The target is a large polyvalent protein associated domain-containing protein from the Terrabacteria group.

Target sequence, possibly a single domain: MAPEPIVTATRYEVSCLPVDHRERRHFTLTVEYRGRGLWAVSDGFEVLGKDGTWDHEPLSSSREEDWIAAHRFDLDTALEIAKKAAPHITINGFTVEKVLADIAAREAAERPGTTRNDPEQLGGGR

Starting minibinder: NKELKLEVRFELYRLKKIFEREIFKIEEFLRKNGGKAPPEVIEALKTRKEIFKTLIEEIEKILQ

Modelled complex:
């Protein structure tokens, strides 16, 4: 009898952008399992500390136990913190709201029943 | 003509963040091992750090 596999979620993404949006990865926080029931909240470059600050994560062999304890959360706490932080991500001055507004404007311009014989690009500044 | 597509701006910003992380790794190594490592290794790492700083500066000029 073959052993039954176990399915385990070890990574969640928290984002205000739709999952299929091209720029979603820039506006996404991750909640990743780091062992012993503890999770890290990351923006892809730094991890969140319990003091509310972001910090570069040292190589695993260089992490002291008190540093680890300060940068780990249980899952529910990590998800709640990530949900509160994700709306406020800015990338080079661009906010989540600006990107969402651009999505809405693009979808409105592409609605069926709006027909033009127009040679101009829609994405290049219009 | 200063306008970049958003995709390019965001990828350049991401690349800058990666270089900042690489600088952090170099600084951490030098802090922990600077008195023990061979001088030529120390100088090579300092040079690499300066290259990353220059690349970040060039990215910042583009993103202005």
């Amino acid at each position: 009898m073959a052993p039954e596999p176990i399915v385990t979620a070890t990574r969640y993404e928290v984002s205000c952008l739709p999952v299929d949006h091209r720029e979603r990865r820039h506006f996404t926080l991750t909640v990743e399992y780091r062992g012993r029931g503890l999770w890290a909240v990351s923006d892809g470059f730094e991890v969140l500390g319990k003091d509310g600050t972001w910090d570069h994560e040292p190589l695993s062999s260089s992490r002291e136990e008190d540093w680890i304890a300060a940068h780990r959360f249980d899952l529910d706490t990590a998800l709640e913190i990530a949900k509160k932080a994700a709306p406020h991500i800015t990338i080079n001055g661009f906010t989540v709201e600006k990107v969402l507004a651009d999505i809405a404007a693009r979808e409105a311009a592409e609605r069926p029943g709006t027909t033009r014989n127009d040679p101009e690009q829609l994405g290049g500044g219009r | 003509n200063k306008e970049l597509k958003l995709e390019v701006r965001f990828e350049l910003y991401r690349l800058k963040k990666i270089f900042e992380r690489e600088i952090f790794k170099i600084e951490e190594f030098l802090r922990k091992n600077g008195g023990k490592a061979p001088p030529e290794v120390i100088e090579a790492l300092k040079t690499r750090k300066e290259i990353f700083k220059t690349l970040i500066e060039e990215i910042e000029k583009i993103l202005q």

All structures and binding changes here are computed predictions, not laboratory observations.

Q: Is changing binder glutamate 7 to arginine, phenylalanine 10 to leucine and arginine 14 to lysine a gain or a loss? Glu7 pairs with target Arg22, Phe10 nestles among target His26, Phe27, Ile91 and Phe94, and Arg14 meets target His26 and Phe45.

A: A predicted loss, so the starting design remains the current lead. No reliable pose emerges to show which edit is responsible.

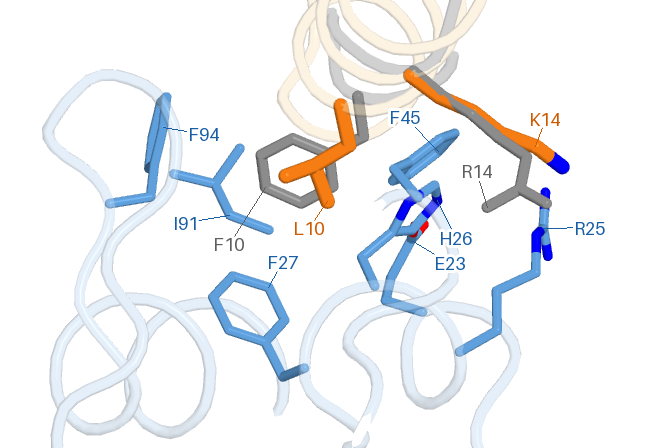
Phenylalanine 10 to leucine and arginine 14 to lysine (old gray, new orange), with target His26, Phe45 and Phe94 in blue. The close-ups each come from a single predicted structure, whose polar contacts are dashed; a bond that most other predictions lack is treated as absent in the text.

Q: Quick check on lysine 17 to tryptophan, phenylalanine 24 to leucine and leucine 63 to histidine: gain, loss or wash? The originals touch target Phe45, His56 and Asn92, respectively.

A: A large computed loss. The binder's placement becomes uncertain, perhaps because separate footholds change together.

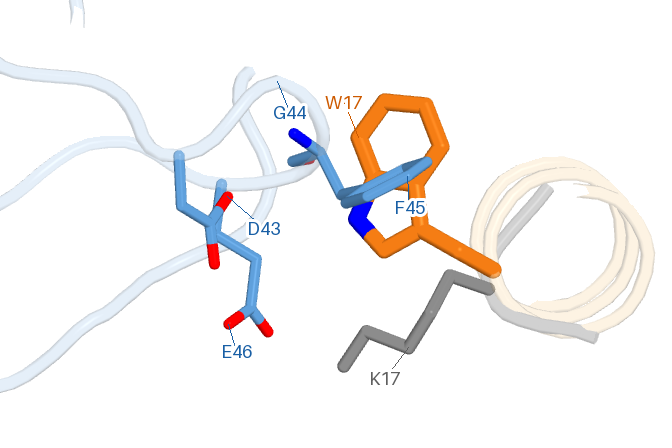
Lysine 17 to tryptophan, overlaid on the earlier pose, near target Asp43 and Phe45.

Q: Would arginine 9 to glutamine, arginine 14 to glutamine and arginine 21 to leucine compromise the binder's hold? Arg9 rests on target Phe94, Arg14 lies near target Arg25, and Arg21 contacts target Gly44 and His56.

A: Unlikely; the modelled hold tightens, making this the current lead. Gln9 and Gln14 hydrogen-bond to target Asn92 and Arg25, respectively, while Leu21 still touches target His56. Replacing charge repulsion with a hydrogen bond may help, though no edit is tested alone.

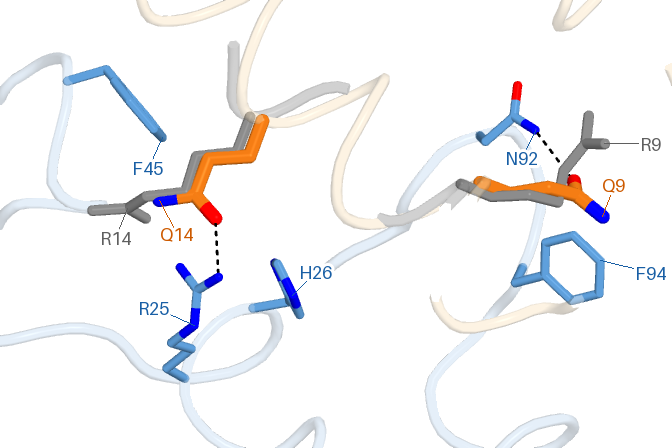
Arginines 9 and 14 to glutamine, near target Asn92 and Arg25.

Q: Does changing phenylalanine 10 to leucine, lysine 17 to glutamate and phenylalanine 24 to serine give a stronger binder than the current lead? Phe10 occupies the pocket around target Phe27, Lys17 contacts target Phe45 and Glu46, and Phe24 covers target His56 through Pro58.

A: No, it is predicted to be far weaker, with no dependable pose. Lost aromatic packing and a reversed charge could both contribute.

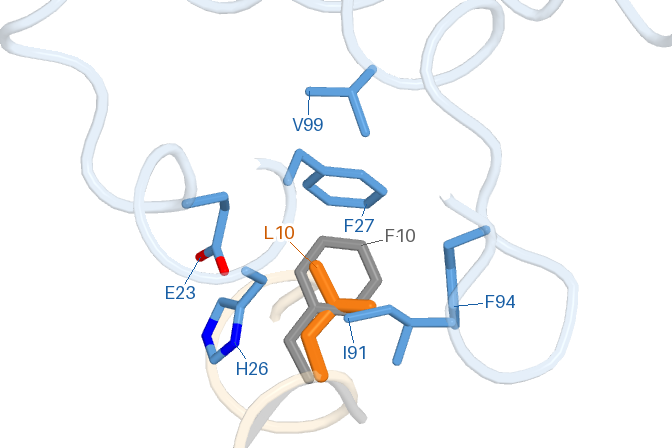
Phenylalanine 10 to leucine, among target Phe27, Ile91 and Phe94.

Q: If we changed leucine 6 to serine, leucine 21 to glutamine and glutamate 28 to leucine, should we expect improvement? The leucines touch target Phe94 and His56, respectively, and Glu28 hydrogen-bonds to target Ser62.

A: No, expect a steep decline. The binding arrangement is unresolved, but giving up greasy contacts and a hydrogen bond is plausibly costly.

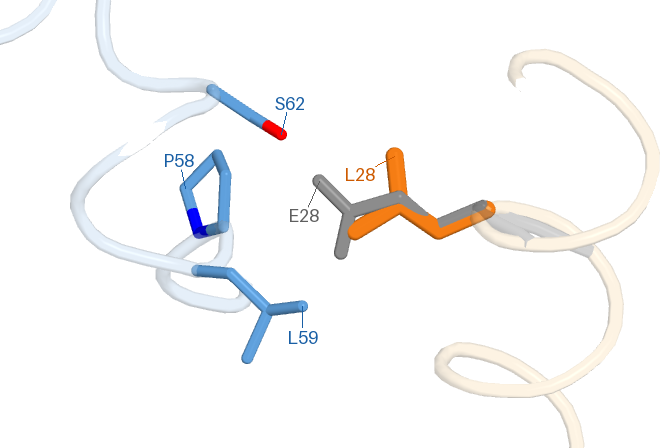
Glutamate 28 to leucine, overlaid on the earlier pose, near target Pro58 and Ser62.

Q: What is the expected outcome of glutamate 28 to aspartate alone? Glu28 lies against target Pro58 while bonding to target Ser62.

A: Predicted binding is about unchanged, so the current lead stays. Asp28 keeps those contacts and adds a hydrogen bond to the backbone of target Leu59, without evident benefit.

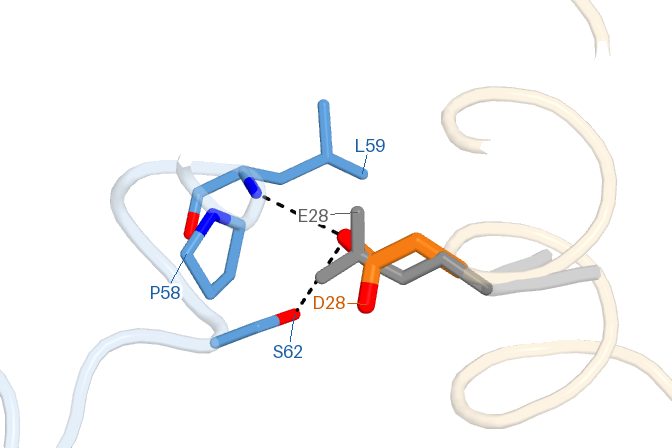
Glutamate 28 to aspartate, beside target Leu59 and Ser62.

Q: Would you call glutamate 11 to phenylalanine, glutamate 28 to arginine and lysine 32 to threonine a gain or a loss? Glu11 makes polar contacts with target Arg25 and His26, and the others hydrogen-bond to target Ser62.

A: A heavy predicted loss. The binder cannot be placed reliably, possibly because both sites lose well-matched polar partners.

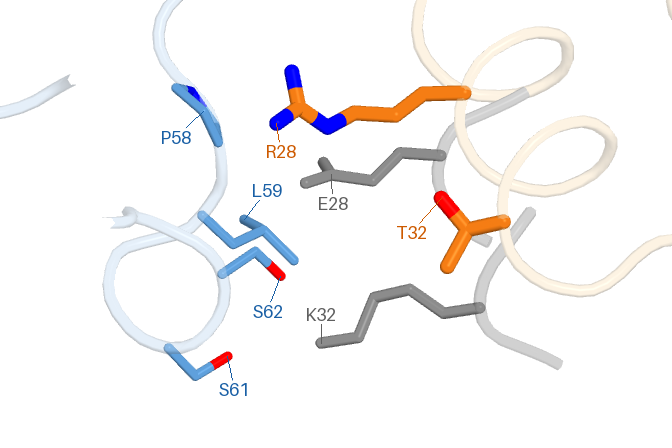
Glutamate 28 to arginine and lysine 32 to threonine, near target Ser61 and Ser62.

Q: Gain, loss or wash for leucine 6 to methionine, glutamate 20 to lysine and glutamate 28 to aspartate? Leu6 touches target Phe94, Glu20 grazes target His56, and Glu28 contacts target Pro58 and Ser62.

A: A computed gain, and all three edits carry forward. Met6 additionally reaches target Asp102, Lys20 stays peripheral, and Asp28 again bonds to target Leu59. Since Asp28 alone is neutral, the benefit probably involves the other edits.

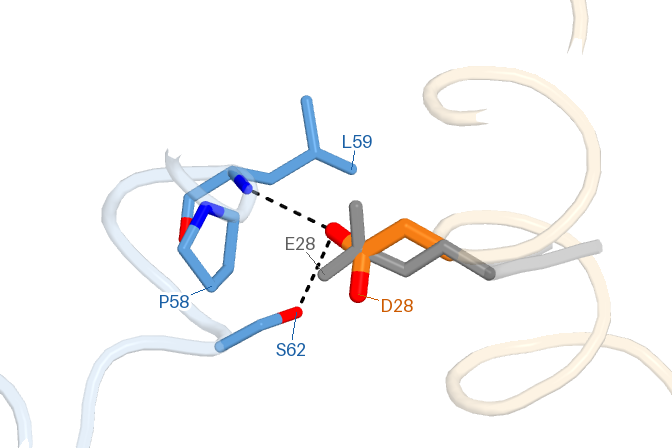
Glutamate 28 to aspartate, with target Pro58, Leu59 and Ser62.

Q: Would methionine 6 to asparagine, isoleucine 18 to phenylalanine and arginine 31 to lysine loosen the hold? Met6 contacts target Phe94 and Asp102, Ile18 meets target Phe45, and Arg31 brushes target Ser62.

A: Unlikely; the modelled hold stays similar, and the current lead stands. Asn6 retains target Phe94, Phe18 skims target Phe45, and Lys31 has no lasting partner. A salt bridge from binder Glu7 shifts from target Arg106 to Arg22.

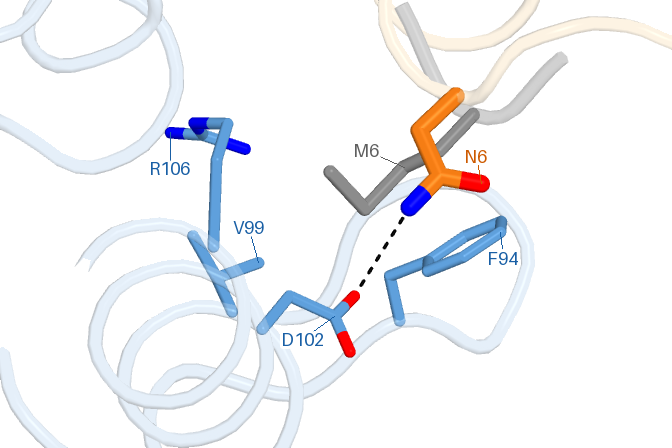
Methionine 6 to asparagine, near target Phe94 and Asp102.

Q: Does phenylalanine 10 to tyrosine make a stronger binder? Phe10 touches target Glu23, His26, Phe27, Ile91, Phe94 and Val99.

A: No, predicted binding is far weaker. Tyr10 keeps these neighbours except target Val99, so its added hydroxyl may suit this largely nonpolar pocket poorly.

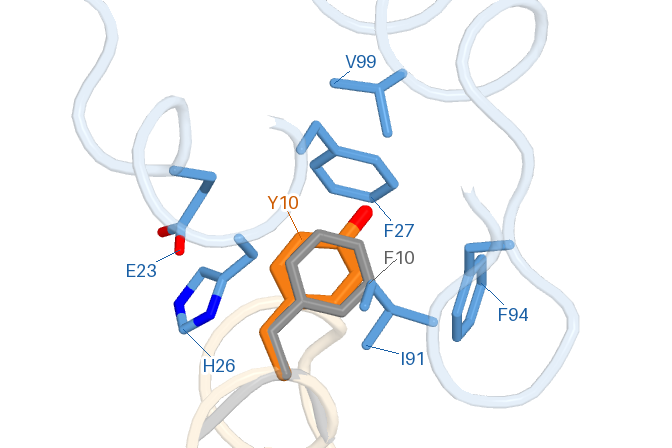
Phenylalanine 10 to tyrosine, among target Phe27, Phe94 and Val99.

Q: Should we expect improvement from lysine 17 to valine? Lys17 lies against target Phe45.

A: No, expect a sharp decline. Val17 still touches that ring, but binder Asp28 loses its hydrogen bond to target Leu59. Lysine's reach and positive charge probably matter near target Asp43 and Glu46.

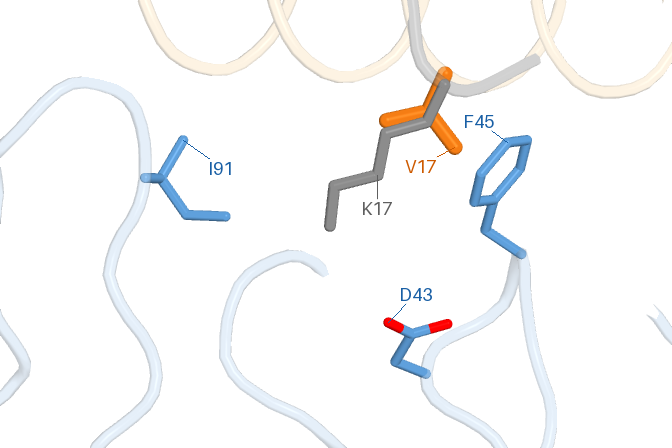
Lysine 17 to valine, near target Asp43 and Phe45.

Q: What is the likely outcome of isoleucine 18 to tryptophan? Ile18 also leans on target Phe45.

A: Little change in computed binding, so the edit is not kept. Trp18 meets the same ring, suggesting that extra bulk adds little here.

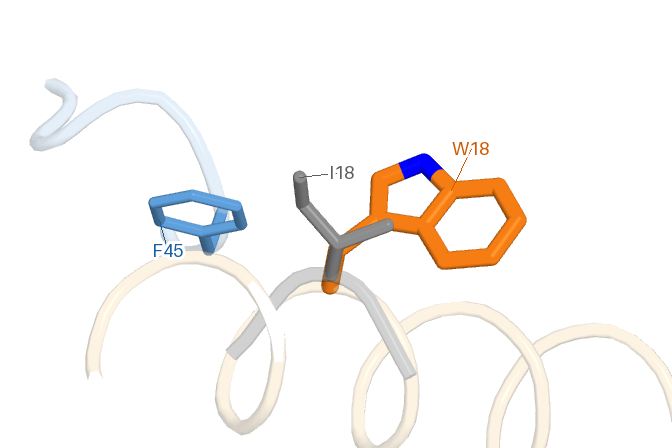
Isoleucine 18 to tryptophan, beside target Phe45.

Q: Is phenylalanine 10 to isoleucine a gain or a loss? Phe10 spans the pocket between target Glu23 and Val99.

A: A predicted gain, and this becomes the current lead. Ile10 gives up those two contacts but keeps target His26, Phe27, Ile91 and Phe94. Binder Met6, Glu11 and Gln14 gain packing against target Val99, His26 and Ile91, respectively. Its compact shape may let neighbours settle closer; the similarly sized leucine appears only alongside other edits, so the two cannot be compared directly.

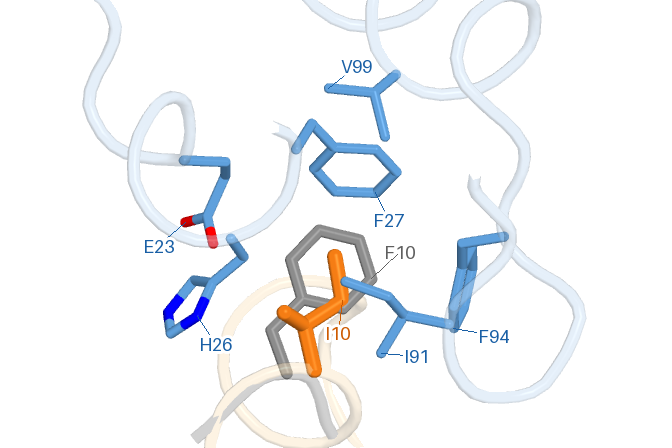
Phenylalanine 10 to isoleucine, among target His26, Phe27 and Ile91.

Q: Quick check on glutamate 7 to serine, tyrosine 13 to arginine and lysine 20 to glutamate: gain, loss or wash? Glu7 pairs with target Arg106, Tyr13 covers target Ile91 and Asn92, and Lys20 grazes target His56.

A: A modelled loss. Arg13 adds a hydrogen bond to target Asn92 and Glu20 stays marginal, but Ser7 forfeits the salt bridge, which may contribute.

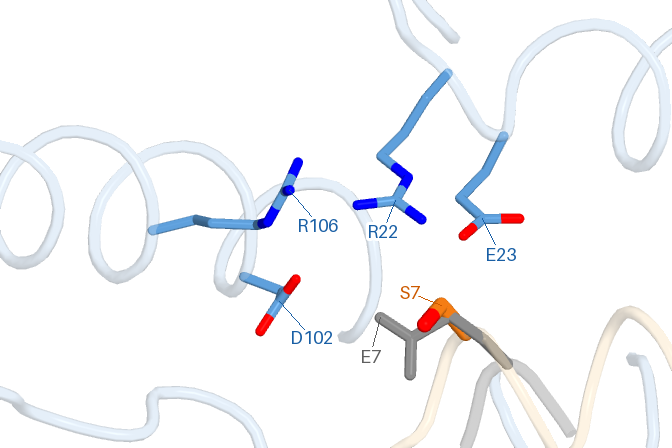
Glutamate 7 to serine, near target Arg22 and Arg106.

Q: Would glutamate 11 to asparagine, lysine 20 to methionine and leucine 63 to phenylalanine compromise the hold? Glu11 forms a salt bridge with target Arg25, while Lys20 and Leu63 skim target His56 and Asn92, respectively.

A: Yes, the predicted hold weakens greatly. Asn11 hydrogen-bonds to target Arg25 and His26, Met20 finds no stable contact, and Phe63 rests against target Asn92. Neutral hydrogen bonds may not replace the charge pair, though the other edits could share the blame.

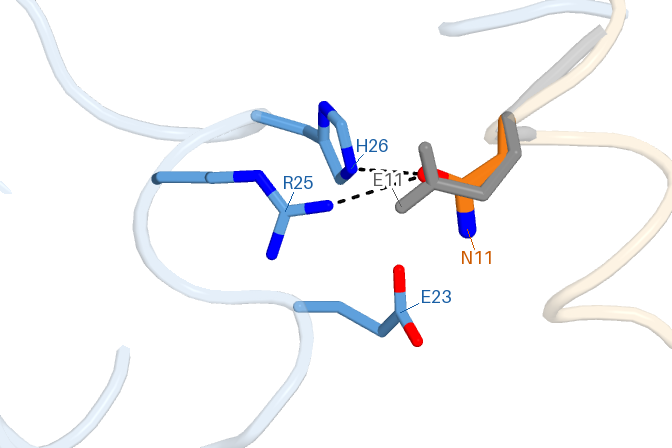
Glutamate 11 to asparagine, beside target Arg25 and His26.

Q: Is a design with isoleucine 18 to glycine, lysine 25 to leucine and asparagine 33 to histidine stronger than the current lead? Ile18 touches target Phe45, while the others lack consistent target contacts.

A: Yes, it is predicted to be stronger, and the edits are kept. Leu25 and binder Phe29 now meet target Leu59, while Gly18 and His33 only brush target Phe45 and Ser61, respectively. The new hydrophobic patch is a plausible cause, though it is not tested separately.

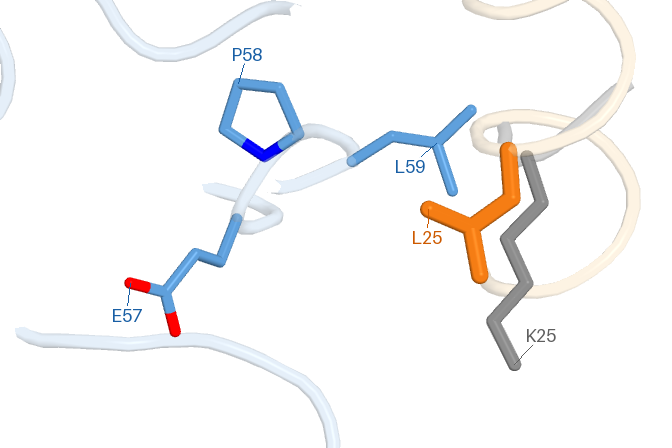
Lysine 25 to leucine, near target Pro58 and Leu59.

That design is the best overall, with predicted binding far better than the start: NKELKMEVQIELYQLKKGFKLEIFLIEDFLRKHGGKAPPEVIEALKTRKEIFKTLIEEIEKILQ

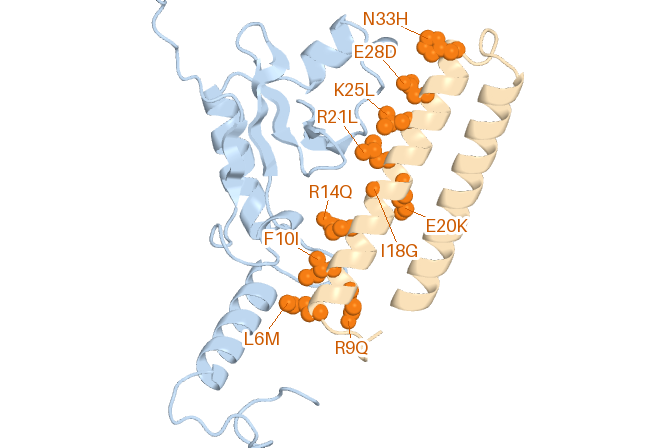
The final complex, with the target pale blue, the binder pale orange and side chains that differ from the start as orange spheres.

The predictions favor an interface carried by the binder's first helix, with nonpolar side chains along it. Met6 lies against target Phe94, and Ile10 sits in the pocket of target His26, Phe27, Ile91 and Phe94. Further along, Leu21 and Phe24 meet target His56, and Leu25 and Phe29 meet target Leu59. Aromatic Tyr13 covers target Ile91 and Asn92.

Around these, they favor matched polar partners: acidic Glu7 and Glu11 for target Arg106 and Arg25, long, positive Lys17 for target Asp43, and neutral Gln14 near target Arg25. Gln9 hydrogen-bonds to target Asn92, and either acid at binder position 28 serves target Ser62. Binder position 18 appears to tolerate very different sizes.

The clearest things to avoid are tyrosine at binder position 10 and valine at 17, each predicted to be very costly alone. Removing the acids at 7, 11 or 28, or shrinking Phe24, also looks unfavorable, though that evidence comes only from combined edits.